User: The target is a hydrogenase expression/formation protein from Gammaproteobacteria, and the binder is a 79-residue minibinder.
Target sequence: MPSLLVENMLQRTGLPRITADTYNAFLAAHPQVVLFFCESPERYPESNDVAMVLPEILKEFPQLQGAIIDSSFERDLQKQFDFTRWPALAFFVNGDYRGNMTGIQNWDDYTSRIPELLSDTPTIIPLINLQETRA
Starting binder sequence: RLERFNENYREFMKLQREVEDEDARLAVADFISDFIRYARTGDLGALKKAVEKLRENSEDAGEFLDKAEEVVDEFEEER

Predicted complex (target, then binder):
Amino acid sequence: MPSLLVENMLQRTGLPRITADTYNAFLAAHPQVVLFFCESPERYPESNDVAMVLPEILKEFPQLQGAIIDSSFERDLQKQFDFTRWPALAFFVNGDYRGNMTGIQNWDDYTSRIPELLSDTPTIIPLINLQETRA
Amino acid sequence: RLERFNENYREFMKLQREVEDEDARLAVADFISDFIRYARTGDLGALKKAVEKLRENSEDAGEFLDKAEEVVDEFEEER
């Protein structure tokens, strides 16, 4: 169940909720993606903390597209990844999982690690879709 | 300098969890966004306005507000 702070963030940012039906299309449409796994902020209070900083992360990395994972899909999707702590931000480049950041981190951890997770993005910005740049 | 920002950031995250009033929680969250933005911009004037806005909207944010004012005073002294 989303909290006051998570819902406020969603209202302010307009970030989509991703379900099983929309997951693959969302990753296909956006070269750089971060997915927010907030679980239950009552159980994991740091989900509120991450909700406060996620909009600033997106402003810092304007090519990064954010979304929250709908609670109905969260557990099924989580099984595909190696994180066991919540909240989590999972990062994707051209649909490829690049890693995650769990819990609330220092601001400079976000600004230093996110470029590393997104580096070597051979992707394509829409103009350069003719070349395979992953290798 | 970055280490001082990180110390204050962590303290703000700790203090905001103690705020229970819903309007105060939202005001504190708004301030934290402005504080993070300060790391990018260095705009102390904007941060000072953020503290003023927090003061007007968060009577129940006591310790957080005290810390926010202290932090702005420290940054102002460093120029």
How does the starting design sit?

Advisor: It lays two helices on the target. On helix 1, L2, F5, N6, Y9 and R10 lie along the target's loop from I104 to D108, while M13, Q16 and R17 reach its D49 and M52. On helix 2, E22, R25 and L26 meet the target's L4, L5 and N8. A29 and I32 touch its M52, S33 touches E56, I36 fits among V53, E56 and W107, and R37 and R40 form salt bridges with E56 and E60. Every structure and binding effect discussed here is a computational inference, not an observation.

User: The first candidate carries E22A and A29H. E22 touches the target's L4, and A29 touches its M52. Do these mutations strengthen the binding?

Advisor: No, binding is predicted to get much weaker, so the starting design remains the running best. A22 has no steady contact, H29 still meets M52, and the unchanged L26 loses L4 and N8. Histidine may be too bulky and polar for alanine's place, though the two mutations can't be separated.

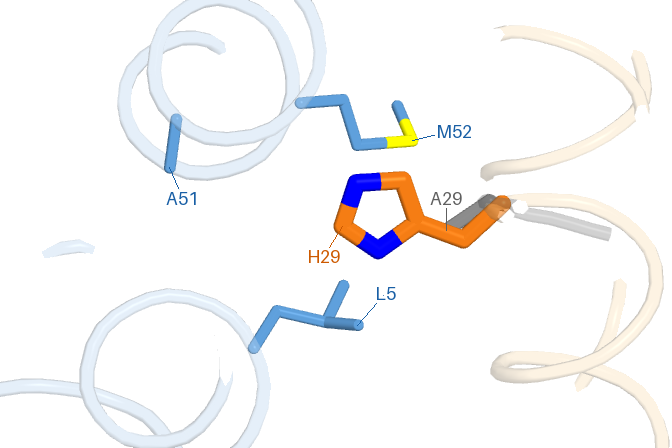
Close-up of A29H near the target's L5, A51 and M52, with the old side chain in gray, the new one in orange and the target's residues in blue. Here and below, any dashes link polar atoms that lie close in one sampled model; the discussion ignores those that don't recur across predictions.

User: Next come M13K, Q16E, R17L and I32V. M13 touches the target's D49, Q16 hydrogen-bonds to D49 and touches M52, R17 forms a salt bridge with D49, and I32 touches M52. Is this candidate a downgrade from the running best?

Advisor: Yes, a steep one by prediction, and the running best stands. The model gives no reliable placement, so the new contacts are unknown. One likely problem is charge: Q16E adds a negative group near the target's negative D49, while R17L removes the positive one that paired with it.

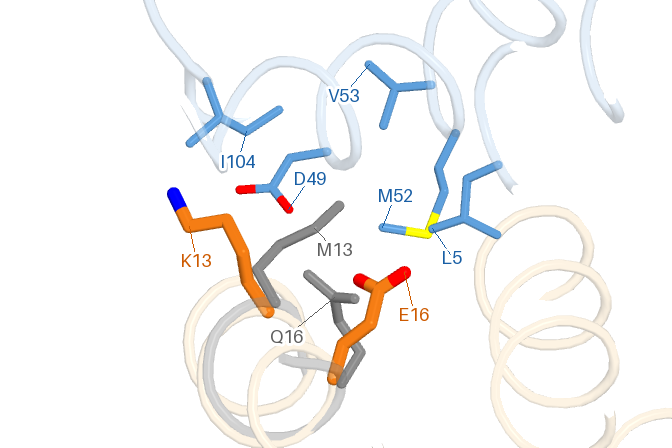
Close-up of M13K and Q16E, laid onto the earlier design's pose, near the target's L5, D49, M52, V53 and I104.

User: What about R10Q, Q16F, R17Y and R37K? R10 hydrogen-bonds to the target's N106, Q16 and R17 both engage D49, and R37 pairs with E56 while lying close to the like-charged K59. Would this candidate hurt the binder's grip?

Advisor: Yes, it is predicted to weaken binding greatly, and the running best is unchanged. Again the modelled pose can't be trusted in detail. R17Y gives up the positive charge facing D49, which probably costs something, but four mutations arrive together and none can be singled out.

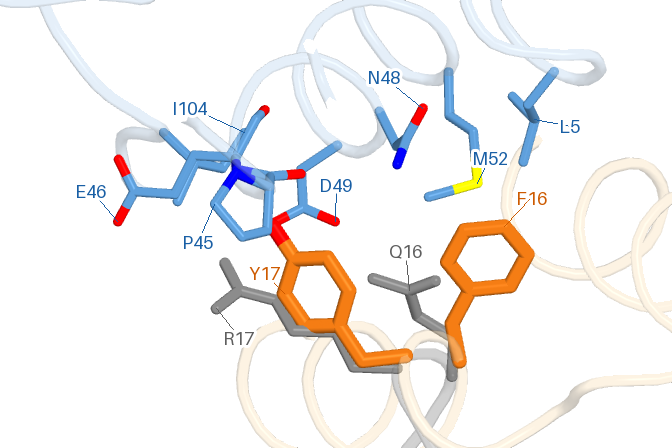
Close-up of R17Y and Q16F near the target's L5, P45, E46, N48, D49, M52 and I104.

User: Now L26A and A29G. L26 sits against the target's L4 and N8, and A29 against M52. Do they reduce the binder's affinity?

Advisor: Yes, affinity is expected to fall sharply, so the running best holds. No dependable pose emerges. Both mutations trim side chains at the interface, and losing leucine's greasy bulk beside L4 is a plausible part of the cost.

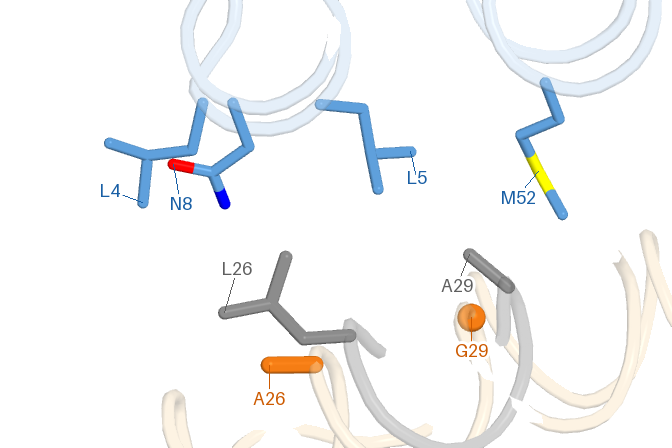
Close-up of L26A and A29G near the target's L4, L5, N8 and M52.

User: The next candidate has R17Y again, now with I36A. R17 still pairs with D49, and I36 touches the target's V53, E56 and W107. Is binding any stronger?

Advisor: No, it is predicted to be far weaker, and the running best stays. The new side chains can't be placed with confidence. The pair removes a charge opposite D49 and most of a greasy side chain beside V53 and W107; either loss could matter.

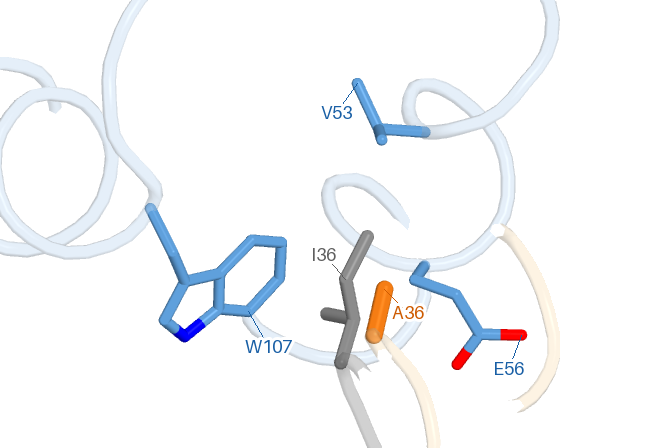
Close-up of I36A near the target's V53, E56 and W107.

User: Consider R10T with R40H. R10 hydrogen-bonds to the target's N106, and R40 forms a salt bridge with E60. Should this candidate be considered a downgrade?

Advisor: Yes, a large one by prediction, so nothing is carried forward. The pose is too uncertain to read new contacts. Histidine is mostly uncharged near neutral pH, so R40H probably weakens the attraction to E60, but R10T may contribute too.

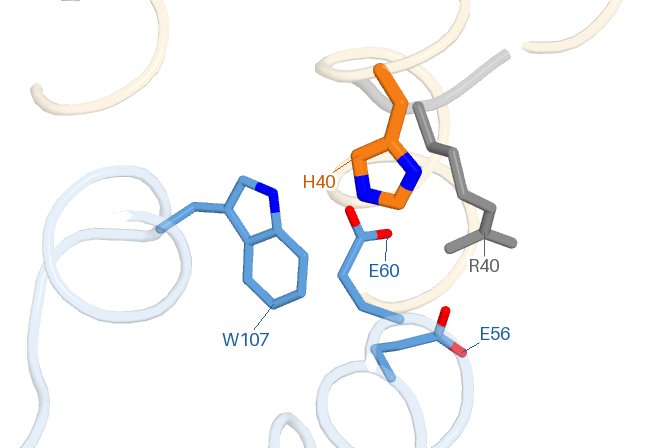
Close-up of R40H near the target's E56, E60 and W107.

User: Then M13F and Q16I. M13 touches the target's D49; Q16 hydrogen-bonds to D49 and touches M52. Would the pair hurt the binder's grip?

Advisor: No, it is predicted to improve it, and this candidate becomes the running best. F13 reaches D49, M52, V53 and I104, while I16 keeps M52 but gives up the hydrogen bond. R17 also gains contact with P45, and Y9 with Q105. The likely reason is more greasy surface against M52, V53 and I104, with R17 still there to answer D49's charge.

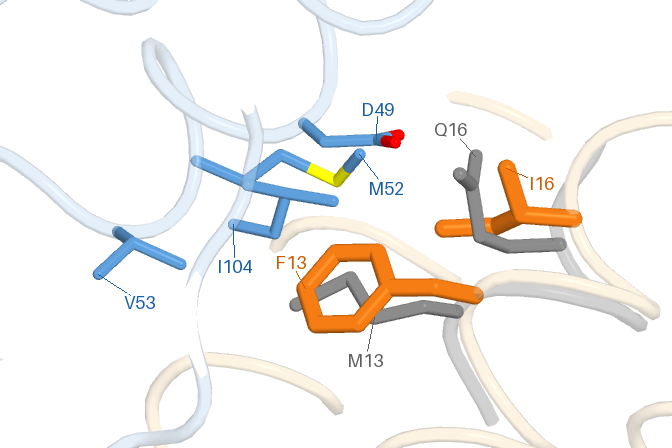
Close-up of M13F and Q16I near the target's D49, M52, V53 and I104.

User: On that new running best, take F5Y and Y9P. F5 makes only slight contact with the target's W107, while Y9 touches Q105, N106 and W107 and hydrogen-bonds to Q105's backbone. Is affinity reduced?

Advisor: Yes, affinity is predicted to drop steeply, and the running best remains. The binding pose is unreliable. Proline is a poor fit inside a helix, so Y9P may disturb helix 1 itself as well as removing tyrosine's contacts.

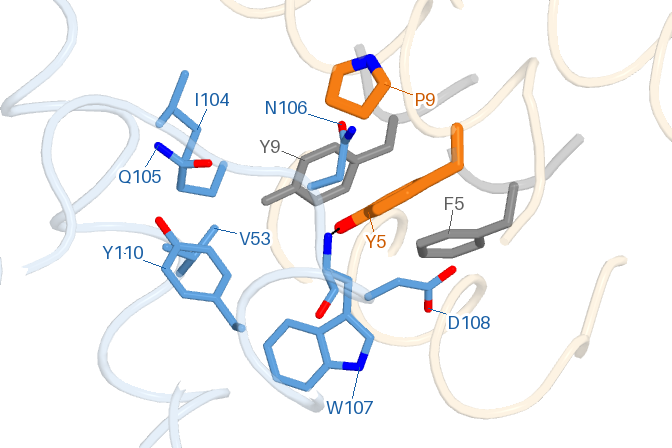
Close-up of Y9P and F5Y near the target's V53, I104, Q105, N106, W107, D108 and Y110.

User: Next, Y9H, R10Q, F13Y and S33K. Y9 and R10 serve the target's 105 to 107 loop, F13 touches D49, M52, V53 and I104, and S33 touches E56. Does this combination strengthen binding?

Advisor: No, binding is modelled as far weaker, so the running best stays put. No new contact can be read with confidence. F13Y adds a polar hydroxyl to a ring in mostly greasy surroundings, which may hurt, but the other three mutations are equally open to suspicion.

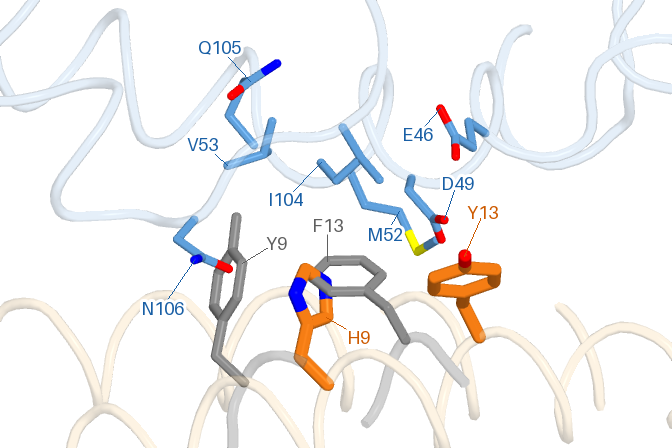
Close-up of F13Y and Y9H near the target's E46, D49, M52, V53, I104, Q105 and N106.

User: What of N6Y, R10P, R25L and I36M? N6 touches the target's N106 and hydrogen-bonds to D108, R10 hydrogen-bonds to N106, R25 touches L5, and I36 touches V53, E56 and W107. Is this candidate a downgrade?

Advisor: Yes, a severe one by prediction; the running best is kept. Y6 meets W107 and D108, P10 hardly reaches N106, L25 keeps L5, and M36 loses V53. R40 gains a salt bridge with E56 but nears K59, while L2, Y9 and S33 each lose a contact. Proline within helix 1 is a likely culprit, though not an isolated one.

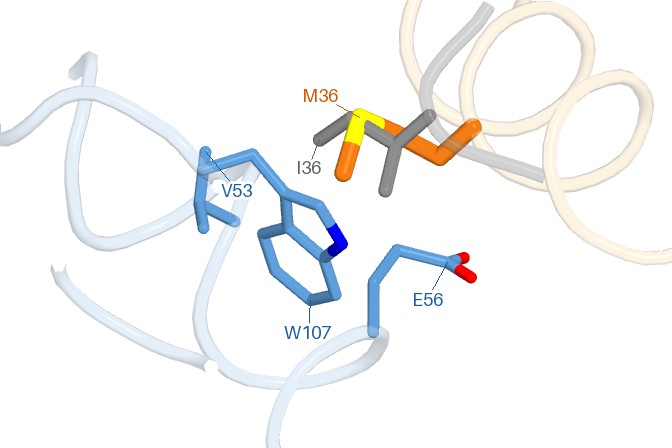
Close-up of I36M near the target's V53, E56 and W107.

User: Now R25I and S33I. R25 touches the target's L5, and S33 touches E56. Would they loosen the binder's grip?

Advisor: No, the grip is predicted to improve, and this is the new running best. I25 covers both L4 and L5, and I33 keeps E56. Nearby, D30 gains a salt bridge with the target's R12, R37 touches E56, and R40 pairs with E56. Isoleucine plausibly suits the greasy L4 and L5 better than a charged arginine does.

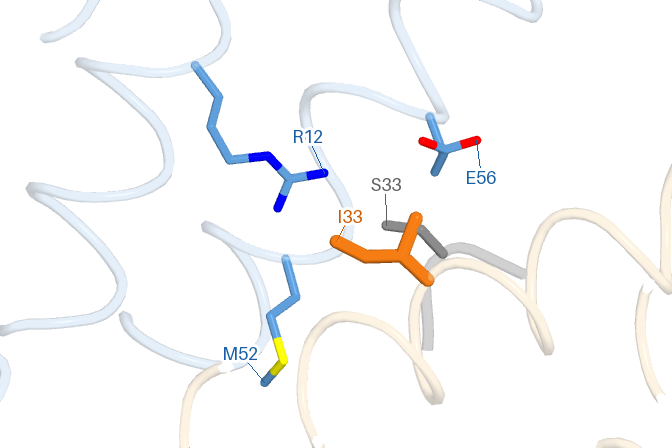
Close-up of S33I near the target's R12, M52 and E56.

User: With those carried forward, try E22D and A29S. E22 touches the target's L4, and A29 touches M52. Is affinity reduced?

Advisor: No, affinity is predicted to hold about steady, so the running best isn't replaced. D22 still touches L4, and S29 still touches M52. Both changes are modest: one keeps the negative charge, the other keeps the side chain small.

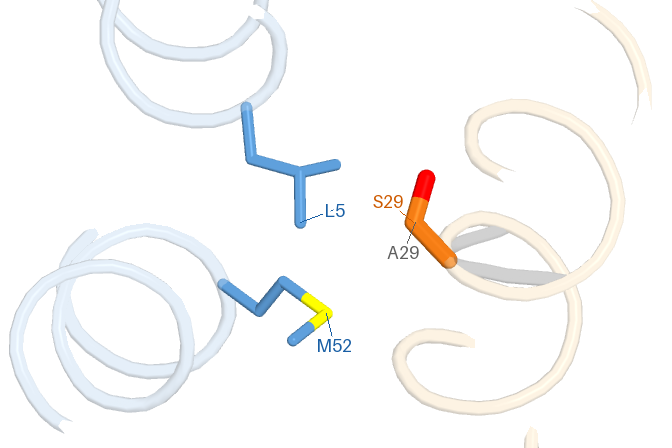
Close-up of A29S near the target's L5 and M52.

User: Then F5M with Y9H. F5 lightly touches the target's W107, and Y9 touches Q105, N106 and W107 and hydrogen-bonds to Q105's backbone. Is binding stronger?

Advisor: No, it is predicted to be weaker, and the running best stands. M5 has no steady contact, and H9 only grazes W107. I33 gains M52 and A39 gains W107, apparently without making up the difference. The loss of aromatic contact beside W107 may be part of the reason.

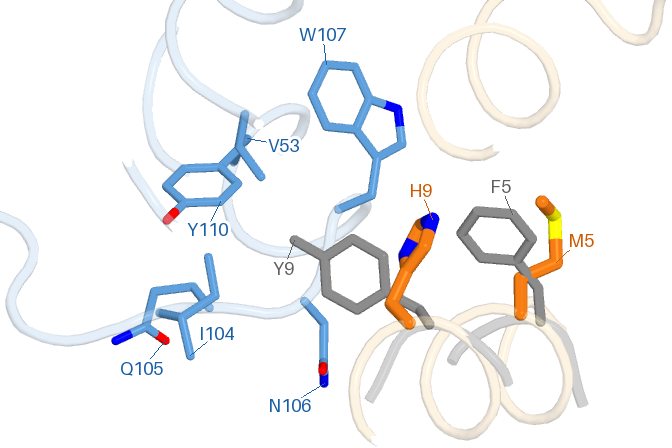
Close-up of Y9H and F5M near the target's V53, I104, Q105, N106, W107 and Y110.

User: How about R17L and L26I? R17 touches the target's P45 and forms a salt bridge with D49; L26 touches L4 and N8. Is this a downgrade from the running best?

Advisor: Yes, a clear one by prediction, so neither mutation is carried forward. L17 makes no steady contact, while I26 keeps L4 and N8. Y9 loses W107, despite new contacts from I33, A39 and R40. The contacts point towards the missing charge opposite D49, but they don't prove it.

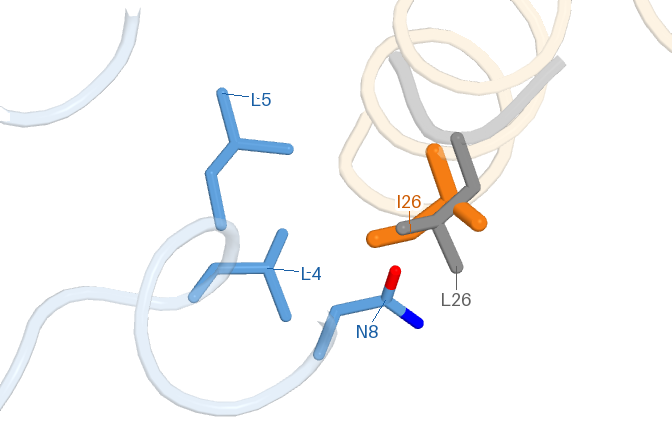
Close-up of L26I near the target's L4, L5 and N8.

User: Next are N6L, R10Q, F13N and L26Y. N6 and R10 bond to the target's D108 and N106, F13 touches D49, M52 and I104, and L26 touches L4 and N8. Would they hurt the grip?

Advisor: Yes, binding is expected to weaken greatly, leaving the running best in place. The pose is too doubtful to assign new contacts. F13N swaps a large greasy ring for a small polar group, a probable loss beside M52 and I104, though the effects remain mixed.

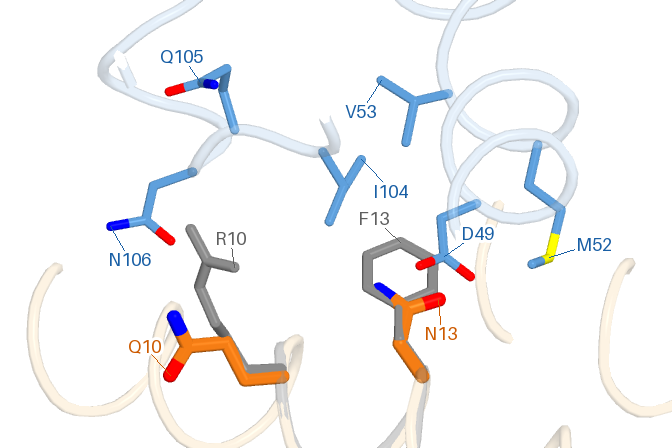
Close-up of F13N and R10Q, laid onto the earlier design's pose, near the target's D49, M52, V53, I104, Q105 and N106.

User: Now L2M, R10F, A46S and R79Q. L2 touches the target's D108, R10 hydrogen-bonds to N106, and A46 and R79 have no steady contact. Is affinity reduced?

Advisor: No, affinity is predicted to rise, making this the running best. M2 touches W107 and D108, and F10 touches I104 and N106. N6 gains a hydrogen bond to W107's backbone, I16 reaches L5, and I33 reaches R12, while Y9 loses Q105. Greasy F10 beside I104 may help; S46 and Q79 still touch nothing steadily.

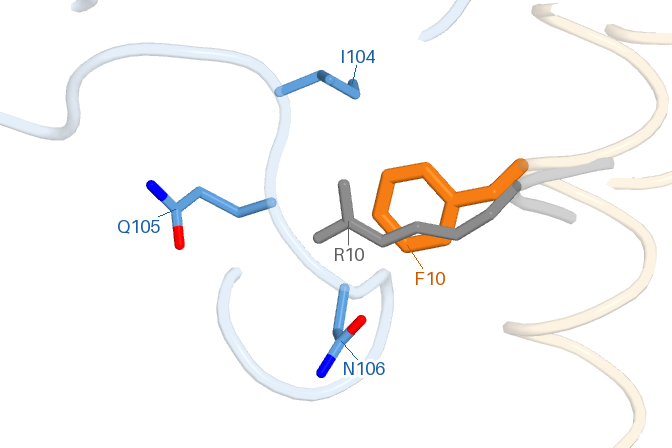
Close-up of R10F near the target's I104, Q105 and N106.

User: On top of that, take R1S, Y9L, E22D and V51L. Y9 touches the target's V53, N106 and W107 and hydrogen-bonds to Q105's backbone, E22 touches L4, and R1 and V51 have no steady contact. Does this candidate strengthen binding?

Advisor: Yes, binding is predicted to strengthen, and it becomes the running best. Yet L9 has no steady contact, D22 merely keeps L4, S1 and L51 stay clear of the target, and F10 trades N106 for Q105. These contacts don't explain the gain.

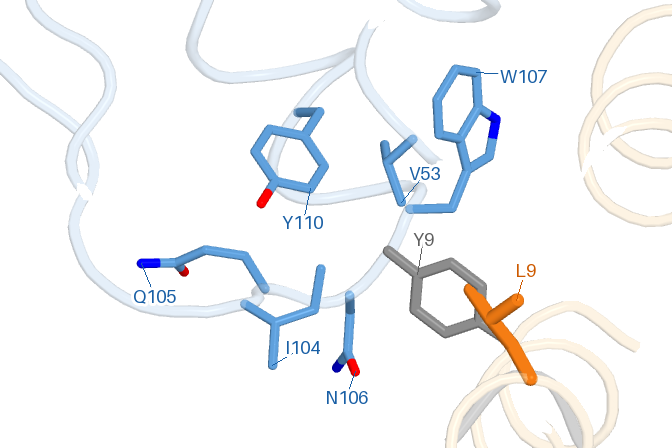
Close-up of Y9L near the target's V53, I104, Q105, N106, W107 and Y110.

User: Which design ends up best overall?

Advisor: That last one, predicted to bind far better than the starting design.
Final binder sequence: SMERFNENLFEFFKLIREVEDDDAILAVADFIIDFIRYARTGDLGSLKKALEKLRENSEDAGEFLDKAEEVVDEFEEEQ

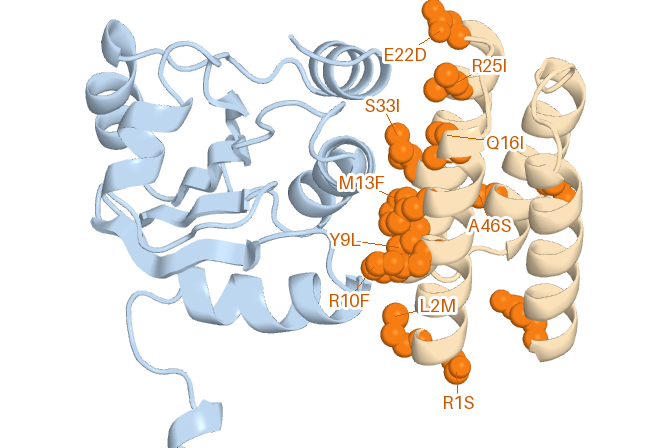
The whole final complex, with the target in pale blue, the binder in pale orange, and the side chains that differ from the start as orange spheres.

User: So what does this target want from a binder?

Advisor: The predictions favor two helices with a greasy core and charges matched around it. On helix 1, F13 and I16 cover the target's M52, with F10 and F13 beside I104. On helix 2, I25 and L26 cover L4, I32 and I33 meet M52, and I36 fits against V53 and W107. Position 29 seems to want a small side chain: serine holds steady, while histidine and glycine appear only in losing combinations.

Around that core, keep positive R17 opposite D49, and R37 and R40 near E56 and E60. D30 answers the target's R12. Every candidate that replaces R17 is predicted to lose, though always alongside another mutation.

Avoid proline within helix 1, polar replacements for F13, and added negative charge near D49. Y9 calls for more caution: histidine and proline appear in losing sets, but leucine appears in the final gain, so tyrosine's contacts aren't indispensable once F10 is present. Most of these lessons come from combined mutations, so they are leads for single-mutation tests, not settled rules.